# Mutants of a minibinder against a MoaF-like protein

The starting design was an 87-residue minibinder that laid its first helix across the strands and loops of its target, a MoaF-like domain-containing protein from an Acidobacteriota bacterium. All structures and binding changes described here were computed, and none was observed experimentally.

Target: MNSVQEAQRMNPLSGKTIRWRFVDDPIGGSYEHSFNEDGSVTWRITEGQYKGATATEKSYAGVKVNDRTWAVSYLGAAGHTLTVVLNLDDGRAVGFASNDKSWYALSGTFEVFN

Starting design: QKPFDVLKEFIMDQFILSFAIQYKKQGLNYKEAMKKLAELLSGLPDIKVIKLEEKDGKVYLYFEFNGKKFVAIMDEKGKLTIEKLDQ

Backbone model:
């Protein structure tokens, strides 16, 4: 068992769905992520002009920052990386969306669902 | 390039990828999937479809988004890439 697999087993988000809402979202959309128990991640857009888009990415990484904070990250098939740090106590999220040339800093909130 | 452009492009890329995948799962080949994708994009207010072109086993869908030019490229194996044409 490698360290990625061990971290996934301890990941409190595994088997859960989160909804992210980011301050200054230029699209005004709503994004859900389901962190599947097999280590894949399914994202879906639930509001706005891109509503109905969904895909499952082969894997994501979950990394413990401390007892109250987890980082999650995945590479989308189109070559962008989304990395978000989640404070499980207060529901705040910070992170970055990036591509091969630049990045955009994110902040906002999230909710956890079953 | 403004910081918001990266997030807009990320969401646009996710959208295009999602529907290209869905069309292929419906049994469309790569040419049919890209034709359907061009039709879908033509209905969006901030996307302007420029042309669809077949060349050397690939289909190229040229479009503008947020004032910038892009090309979505699908090969015979159904692999999709999206490239920005403006700097």
């Amino acid at each position: 068992m490698n360290s990625v697999q061990e971290a996934q087993r301890m990941n409190p988000l595994s088997g859960k769905t989160i909804r992210w809402r980011f301050v200054d979202d230029p699209i005004g959309g709503s994004y859900e992520h389901s962190f599947n128990e097999d280590g894949s991640v399914t994202w879906r857009i639930t509001e706005g002009q891109y509503k109905g888009a969904t895909a499952t990415e082969k894997s994501y990484a979950g990394v413990k920052v401390n007892d109250r904070t987890w980082a999650v990250s995945y590479l989308g098939a189109a070559g962008h990386t989304l990395t978000v740090v989640l404070n499980l106590d207060d529901g705040r999220a910070v992170g970055f969306a990036s591509n091969d040339k630049s990045w955009y800093a994110l902040s906002g909130t999230f909710e956890v669902f079953n | 390039q403004k910081p918001f452009d990266v997030l807009k492009e990320f969401i646009m890329d996710q959208f295009i990828l999602s529907f290209a995948i869905q069309y292929k799962k419906q049994g469309l080949n790569y040419k049919e999937a890209m034709k359907k994708l061009a039709e879908l994009l033509s209905g969006l207010p901030d996307i302007k479809v420029i042309k669809l072109e077949e060349k050397d086993g690939k289909v190229y869908l040229y479009f503008e988004f947020n004032g910038k030019k892009f090309v979505a490229i699908m090969d015979e194996k159904g692999k999709l890439t999206i490239e920005k044409l403006d700097q």

The beginning of the helix rested on target Pro26 and Tyr104, its middle on Ile27, Tyr50, His80 and Trp43, and its later turns on Ala53 and Ala77. From a binder loop, Asp46 hydrogen-bonded to target Gln49.

## 1. Glutamine 14 to leucine and leucine 17 to lysine

Binder Gln14 lay against target Trp43, and Leu17 against target Ala77. Under the two mutations, predicted affinity rose, and both were carried forward.

Leu14 touched target Trp43 and His80, while Lys17 lay on target Ala78 and formed a salt bridge with Asp100. Binder Phe10 gained contact with target Ser98 and Asn99, although Ser18 lost a hydrogen bond to the target backbone and Asp13 came near the like charge of Asp100. Nonpolar packing and charge pairing may both have helped, but their contributions were not separated.

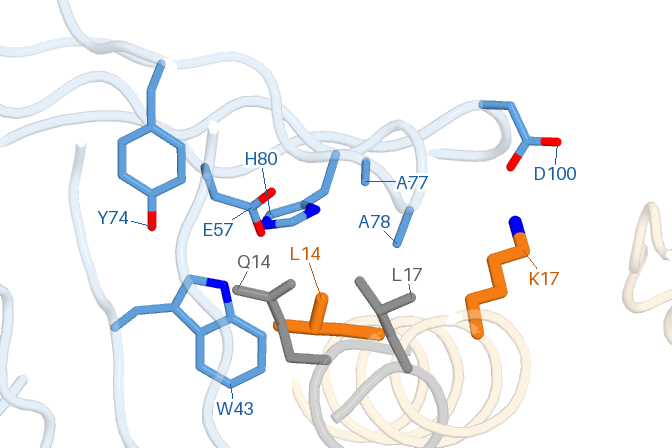
Mutations to Leu14 and Lys17 near target Trp43, His80, Ala78 and Asp100, with old side chains gray, new ones orange and target residues blue. Each close-up shows one of several predicted models, with close polar atoms joined by dashes; the description keeps to bonds found in a majority of the models.

## 2. Leucine 7 to aspartate

Binder Leu7 contacted target Asp25, Pro26 and Tyr104. Modelled binding of the aspartate mutant showed a large loss relative to the best design so far.

No reliable pose emerged. A carboxylate would probably be costly to bury between proline and tyrosine rings, particularly beside an acidic target loop.

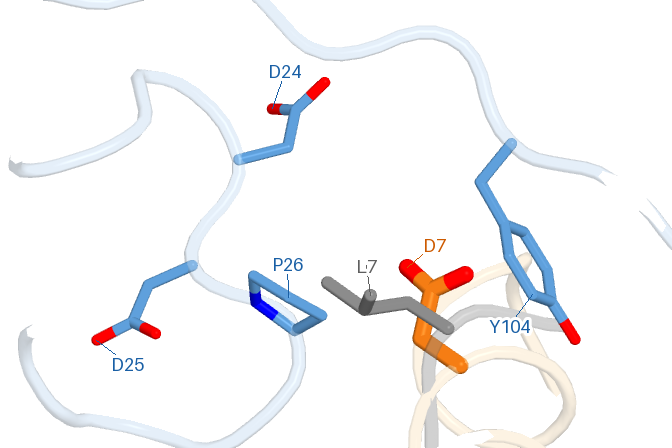
Leucine 7 to aspartate, with target Asp24, Asp25, Pro26 and Tyr104.

## 3. Isoleucine 11 to phenylalanine

Binder Ile11 nestled against target Ile27 and Tyr50. In silico, affinity declined sharply with phenylalanine.

The mutant could not be placed with confidence. Both residues are hydrophobic, which suggested that the ring was too large or the wrong shape.

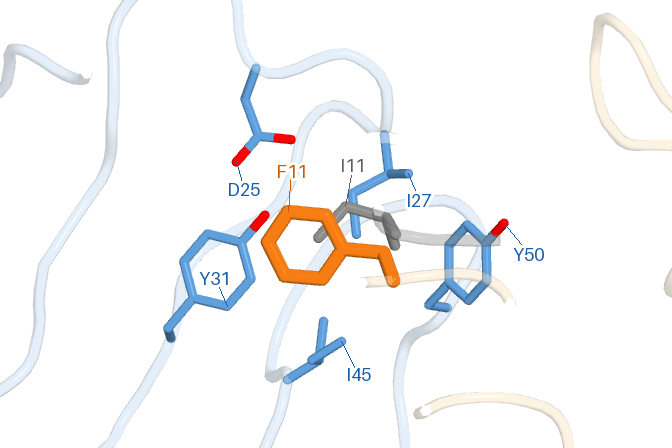
Isoleucine 11 to phenylalanine, with target Ile27, Ile45 and Tyr50.

## 4. Phenylalanine 10 to tyrosine

Binder Phe10 sat against target His80, Ala97, Ser98 and Asn99. Set against the best design so far, the tyrosine mutant was predicted to be far inferior.

Its binding geometry was uncertain. Tyrosine adds only a hydroxyl, so the site probably lacked room or a hydrogen-bond partner at the ring's tip.

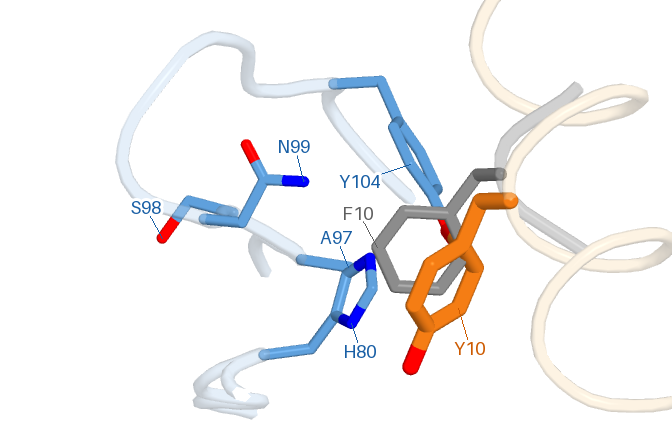
Phenylalanine 10 to tyrosine, with target His80, Ala97, Ser98 and Asn99.

## 5. Phenylalanine 4 to isoleucine

Binder Phe4 covered target Asp24 and Pro26. With isoleucine here, binding was expected to be severely compromised.

No convincing complex was obtained. Aromatic rings stack well on proline, and a branched aliphatic side chain may have been unable to replace that flat face.

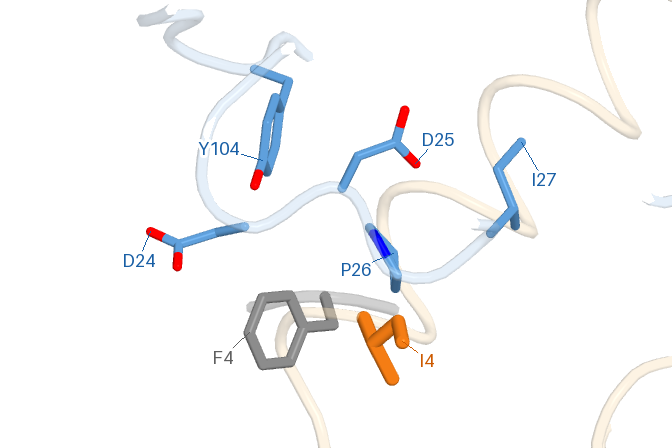
Phenylalanine 4 to isoleucine, laid onto the earlier design's pose, with target Asp24, Pro26 and Tyr104.

## 6. Lysine 8 to arginine and leucine 44 to glutamine

Binder Lys8 touched target Pro26, and Leu44, in a loop, touched target Tyr50. Predicted affinity stayed about the same, and neither mutation was kept.

Arg8 retained the proline contact, whereas Gln44 only grazed target Gln49 and Tyr50. Binder Asp46 gained a hydrogen bond to Tyr50, and Phe15 lost contact with target Ala53. These small changes may have balanced out.

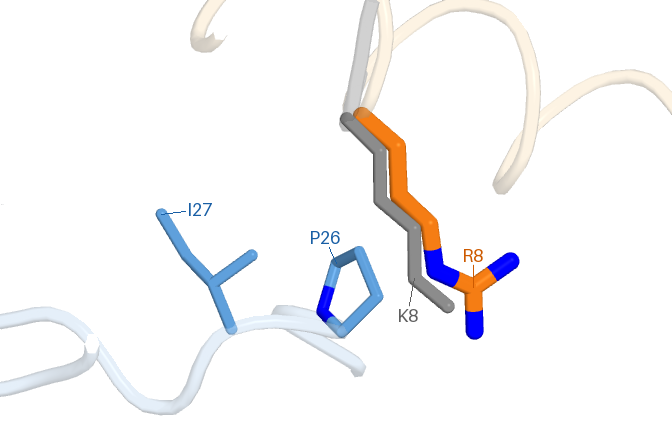
Lysine 8 to arginine, with target Pro26 and Ile27.

## 7. Serine 18 to threonine

Binder Ser18 lay against target Trp43. Under this mutation, computed affinity moved upward, and threonine was carried forward.

Thr18 touched the same tryptophan, so no new partner explained the gain. Its extra methyl group may have filled the space beside the indole more snugly.

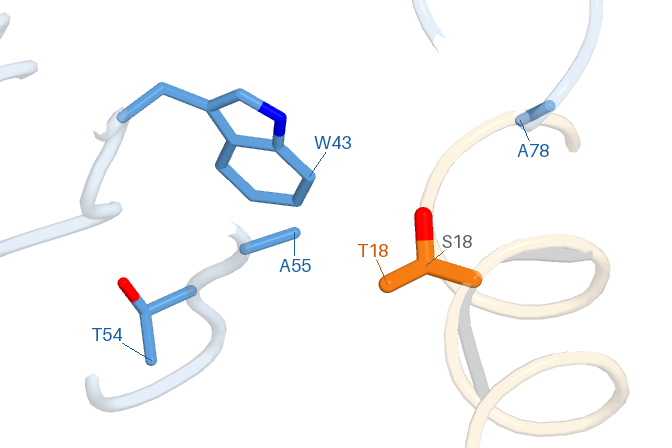
Serine 18 to threonine, with target Trp43, Thr54, Ala55 and Ala78.

## 8. Phenylalanine 4 to valine and leucine 14 to alanine

Binder Phe4 rested on target Pro26, and Leu14 on target Trp43 and His80. The modelled result was a large loss of binding relative to the best design so far.

Val4 still reached the proline, but Ala14 lost the tryptophan and only brushed target Ala78 and His80. Binder Asp13 was no longer close to target Asp100. Both mutations removed hydrophobic surface, and either could have caused the decline.

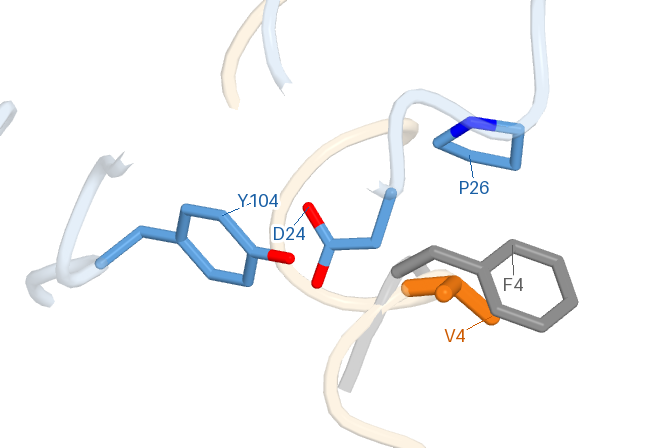
Phenylalanine 4 to valine, with target Asp24, Pro26 and Tyr104.

## 9. Leucine 14 to glutamine and threonine 18 to leucine

Binder Leu14 and Thr18 both contacted target Trp43, with Leu14 also reaching His80. In silico, the double mutant's affinity fell far below that of the best design so far.

It had no dependable pose. Because the starting design accommodated Gln14, crowding by Leu18 was a plausible cause, although the mutations were not tested separately.

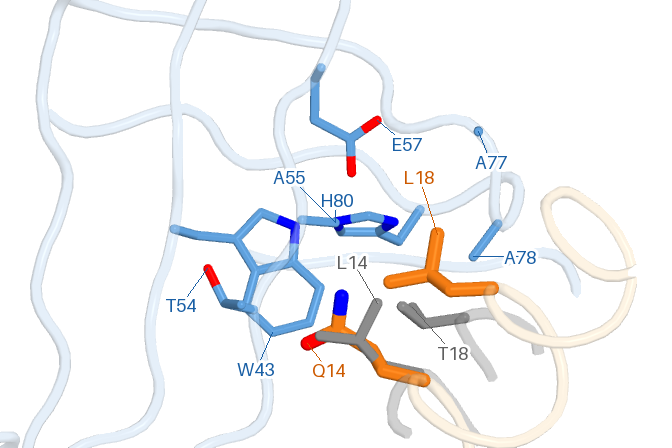
Mutations to Gln14 and Leu18, laid onto the earlier design's pose, with target Trp43, Ala55 and His80.

## 10. Proline 3 to isoleucine

Binder Pro3, just before the helix, made only glancing contact with target Tyr104. Against the best design so far, the mutant's predicted binding was much weaker.

Its placement was unresolved, and so marginal a contact did not explain the loss. Proline may instead have helped to shape the start of the helix.

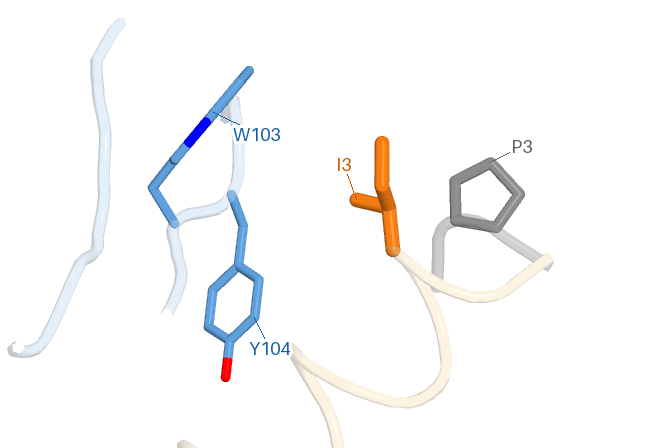
Proline 3 to isoleucine, with target Trp103 and Tyr104.

## 11. Threonine 18 to phenylalanine

Binder Thr18 abutted target Trp43. With phenylalanine in its place, binding was expected to be greatly impaired.

No trustworthy arrangement was found. Together with the threonine and leucine mutants, this suggested room for a methyl group beyond serine but little more.

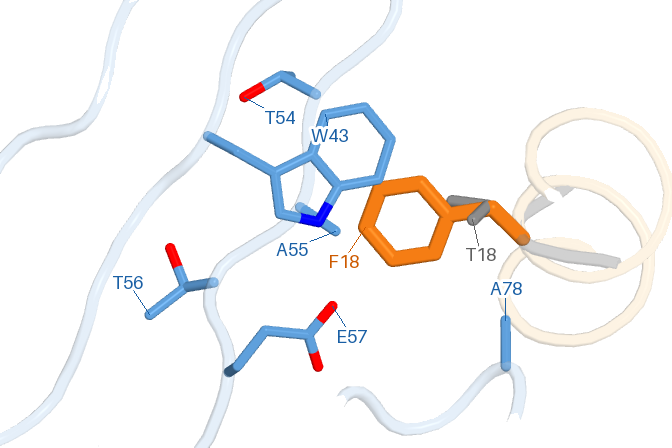
Threonine 18 to phenylalanine, laid onto the earlier design's pose, with target Trp43, Thr54 and Ala55.

## 12. Valine 6 to phenylalanine and phenylalanine 10 to valine

Binder Val6 touched target Tyr104, while Phe10 contacted target His80 and Ala97 through Asn99. Computed affinity worsened greatly after the exchange.

The mutant did not settle into a credible pose. Val10 may have left a cavity, Phe6 may have crowded the tyrosine, or both.

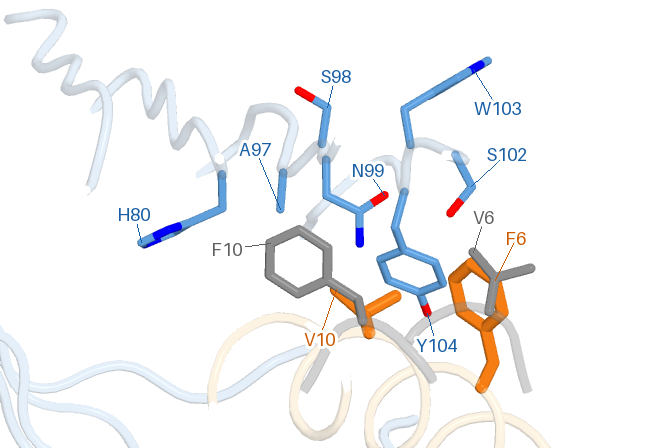
Mutations to Phe6 and Val10, laid onto the earlier design's pose, with target His80, Asn99 and Tyr104.

## 13. Valine 6 to asparagine

Binder Val6 presented a small nonpolar surface to target Tyr104. Under asparagine, predicted affinity moved downward.

Asn6 made a hydrogen bond involving the backbone with Tyr104, and binder Phe10 gained contact with that residue. These apparently did not compensate for the lost valine packing.

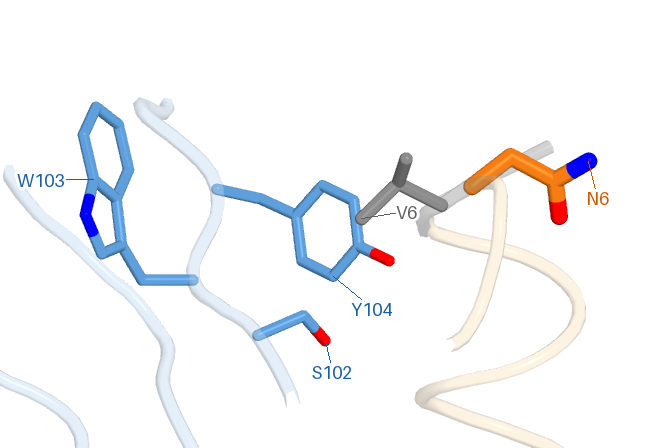
Valine 6 to asparagine, with target Ser102, Trp103 and Tyr104.

## 14. Phenylalanine 15 to serine

Binder Phe15 lay across target Tyr50 and Ala53. Modelled binding of the serine mutant fell well short of the best design so far.

Its position on the target was uncertain. Serine was probably too small and polar to cover this hydrophobic patch.

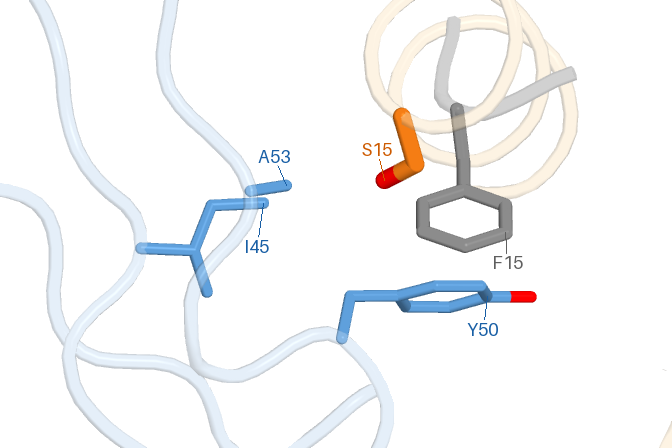
Phenylalanine 15 to serine, with target Ile45, Tyr50 and Ala53.

## 15. Proline 3 to leucine and phenylalanine 4 to tyrosine

Binder Pro3 skimmed target Tyr104, and Phe4 rested on target Pro26. In silico, affinity declined relative to the best design so far.

Leu3 likewise skimmed Tyr104, Tyr4 contacted target Asp24 and Pro26, and binder Leu7 gained contact with target Asp25. These contacts did not explain the decline. Losing the proline would fit the isoleucine result at position 3, but the tyrosine could also have contributed.

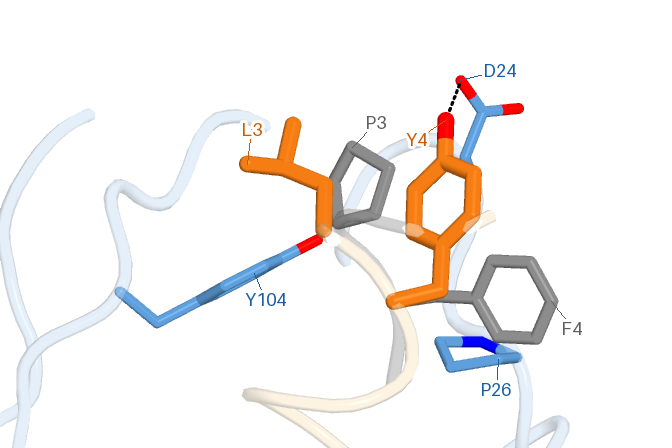
Mutations to Leu3 and Tyr4, with target Asp24, Pro26 and Tyr104.

## 16. Leucine 7 to isoleucine

In the best design so far, binder Leu7 contacted target Phe22 and Tyr104. The isoleucine mutant's predicted binding was superior, and the mutation was kept.

Ile7 touched target Pro26 and Tyr104, and binder Phe10 also reached Tyr104. Branching nearer the backbone probably suited the space between these rings while preserving the hydrophobicity that aspartate lacked.

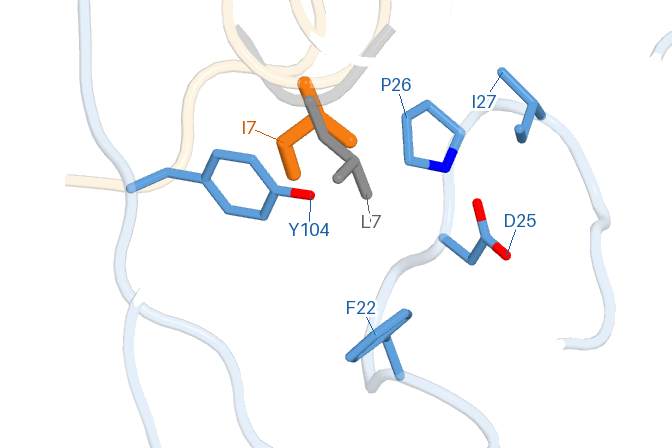
Leucine 7 to isoleucine, with target Phe22, Pro26 and Tyr104.

## The final design and the target's preferences

The best design overall was mutant 16, which differed from the start by Ile7, Leu14, Lys17 and Thr18. Its interface was modelled with confidence, and its predicted binding was far better than the starting design's.

Final design: QKPFDVIKEFIMDLFIKTFAIQYKKQGLNYKEAMKKLAELLSGLPDIKVIKLEEKDGKVYLYFEFNGKKFVAIMDEKGKLTIEKLDQ

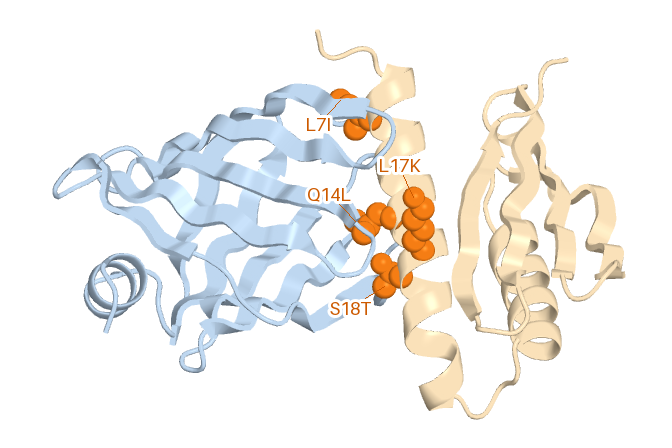
The whole final complex, with the target pale blue, the binder pale orange and side chains that differ from the start as orange spheres.

The predictions favored a helix with a closely fitted hydrophobic face. Around target Pro26 and Tyr104, they favored binder Phe4, Val6 and Ile7, preceded by proline. In the middle, they favored Phe10 against target His80 and Ala97 through Asn99, compact Ile11 against Ile27 and Tyr50, and aromatic Phe15 over Tyr50 and Ala53. Beside target Trp43, they favored Leu14 and the small Thr18, with Lys17 pairing with target Asp100, although Leu14 and Lys17 were supported only as a pair.

The changes to avoid, by these predictions, were negative charge at binder position 7, a polar amide at 6, a hydroxyl on the ring at 10, bulky rings at 11 or 18, and loss of the ring at 3, 4 or 15.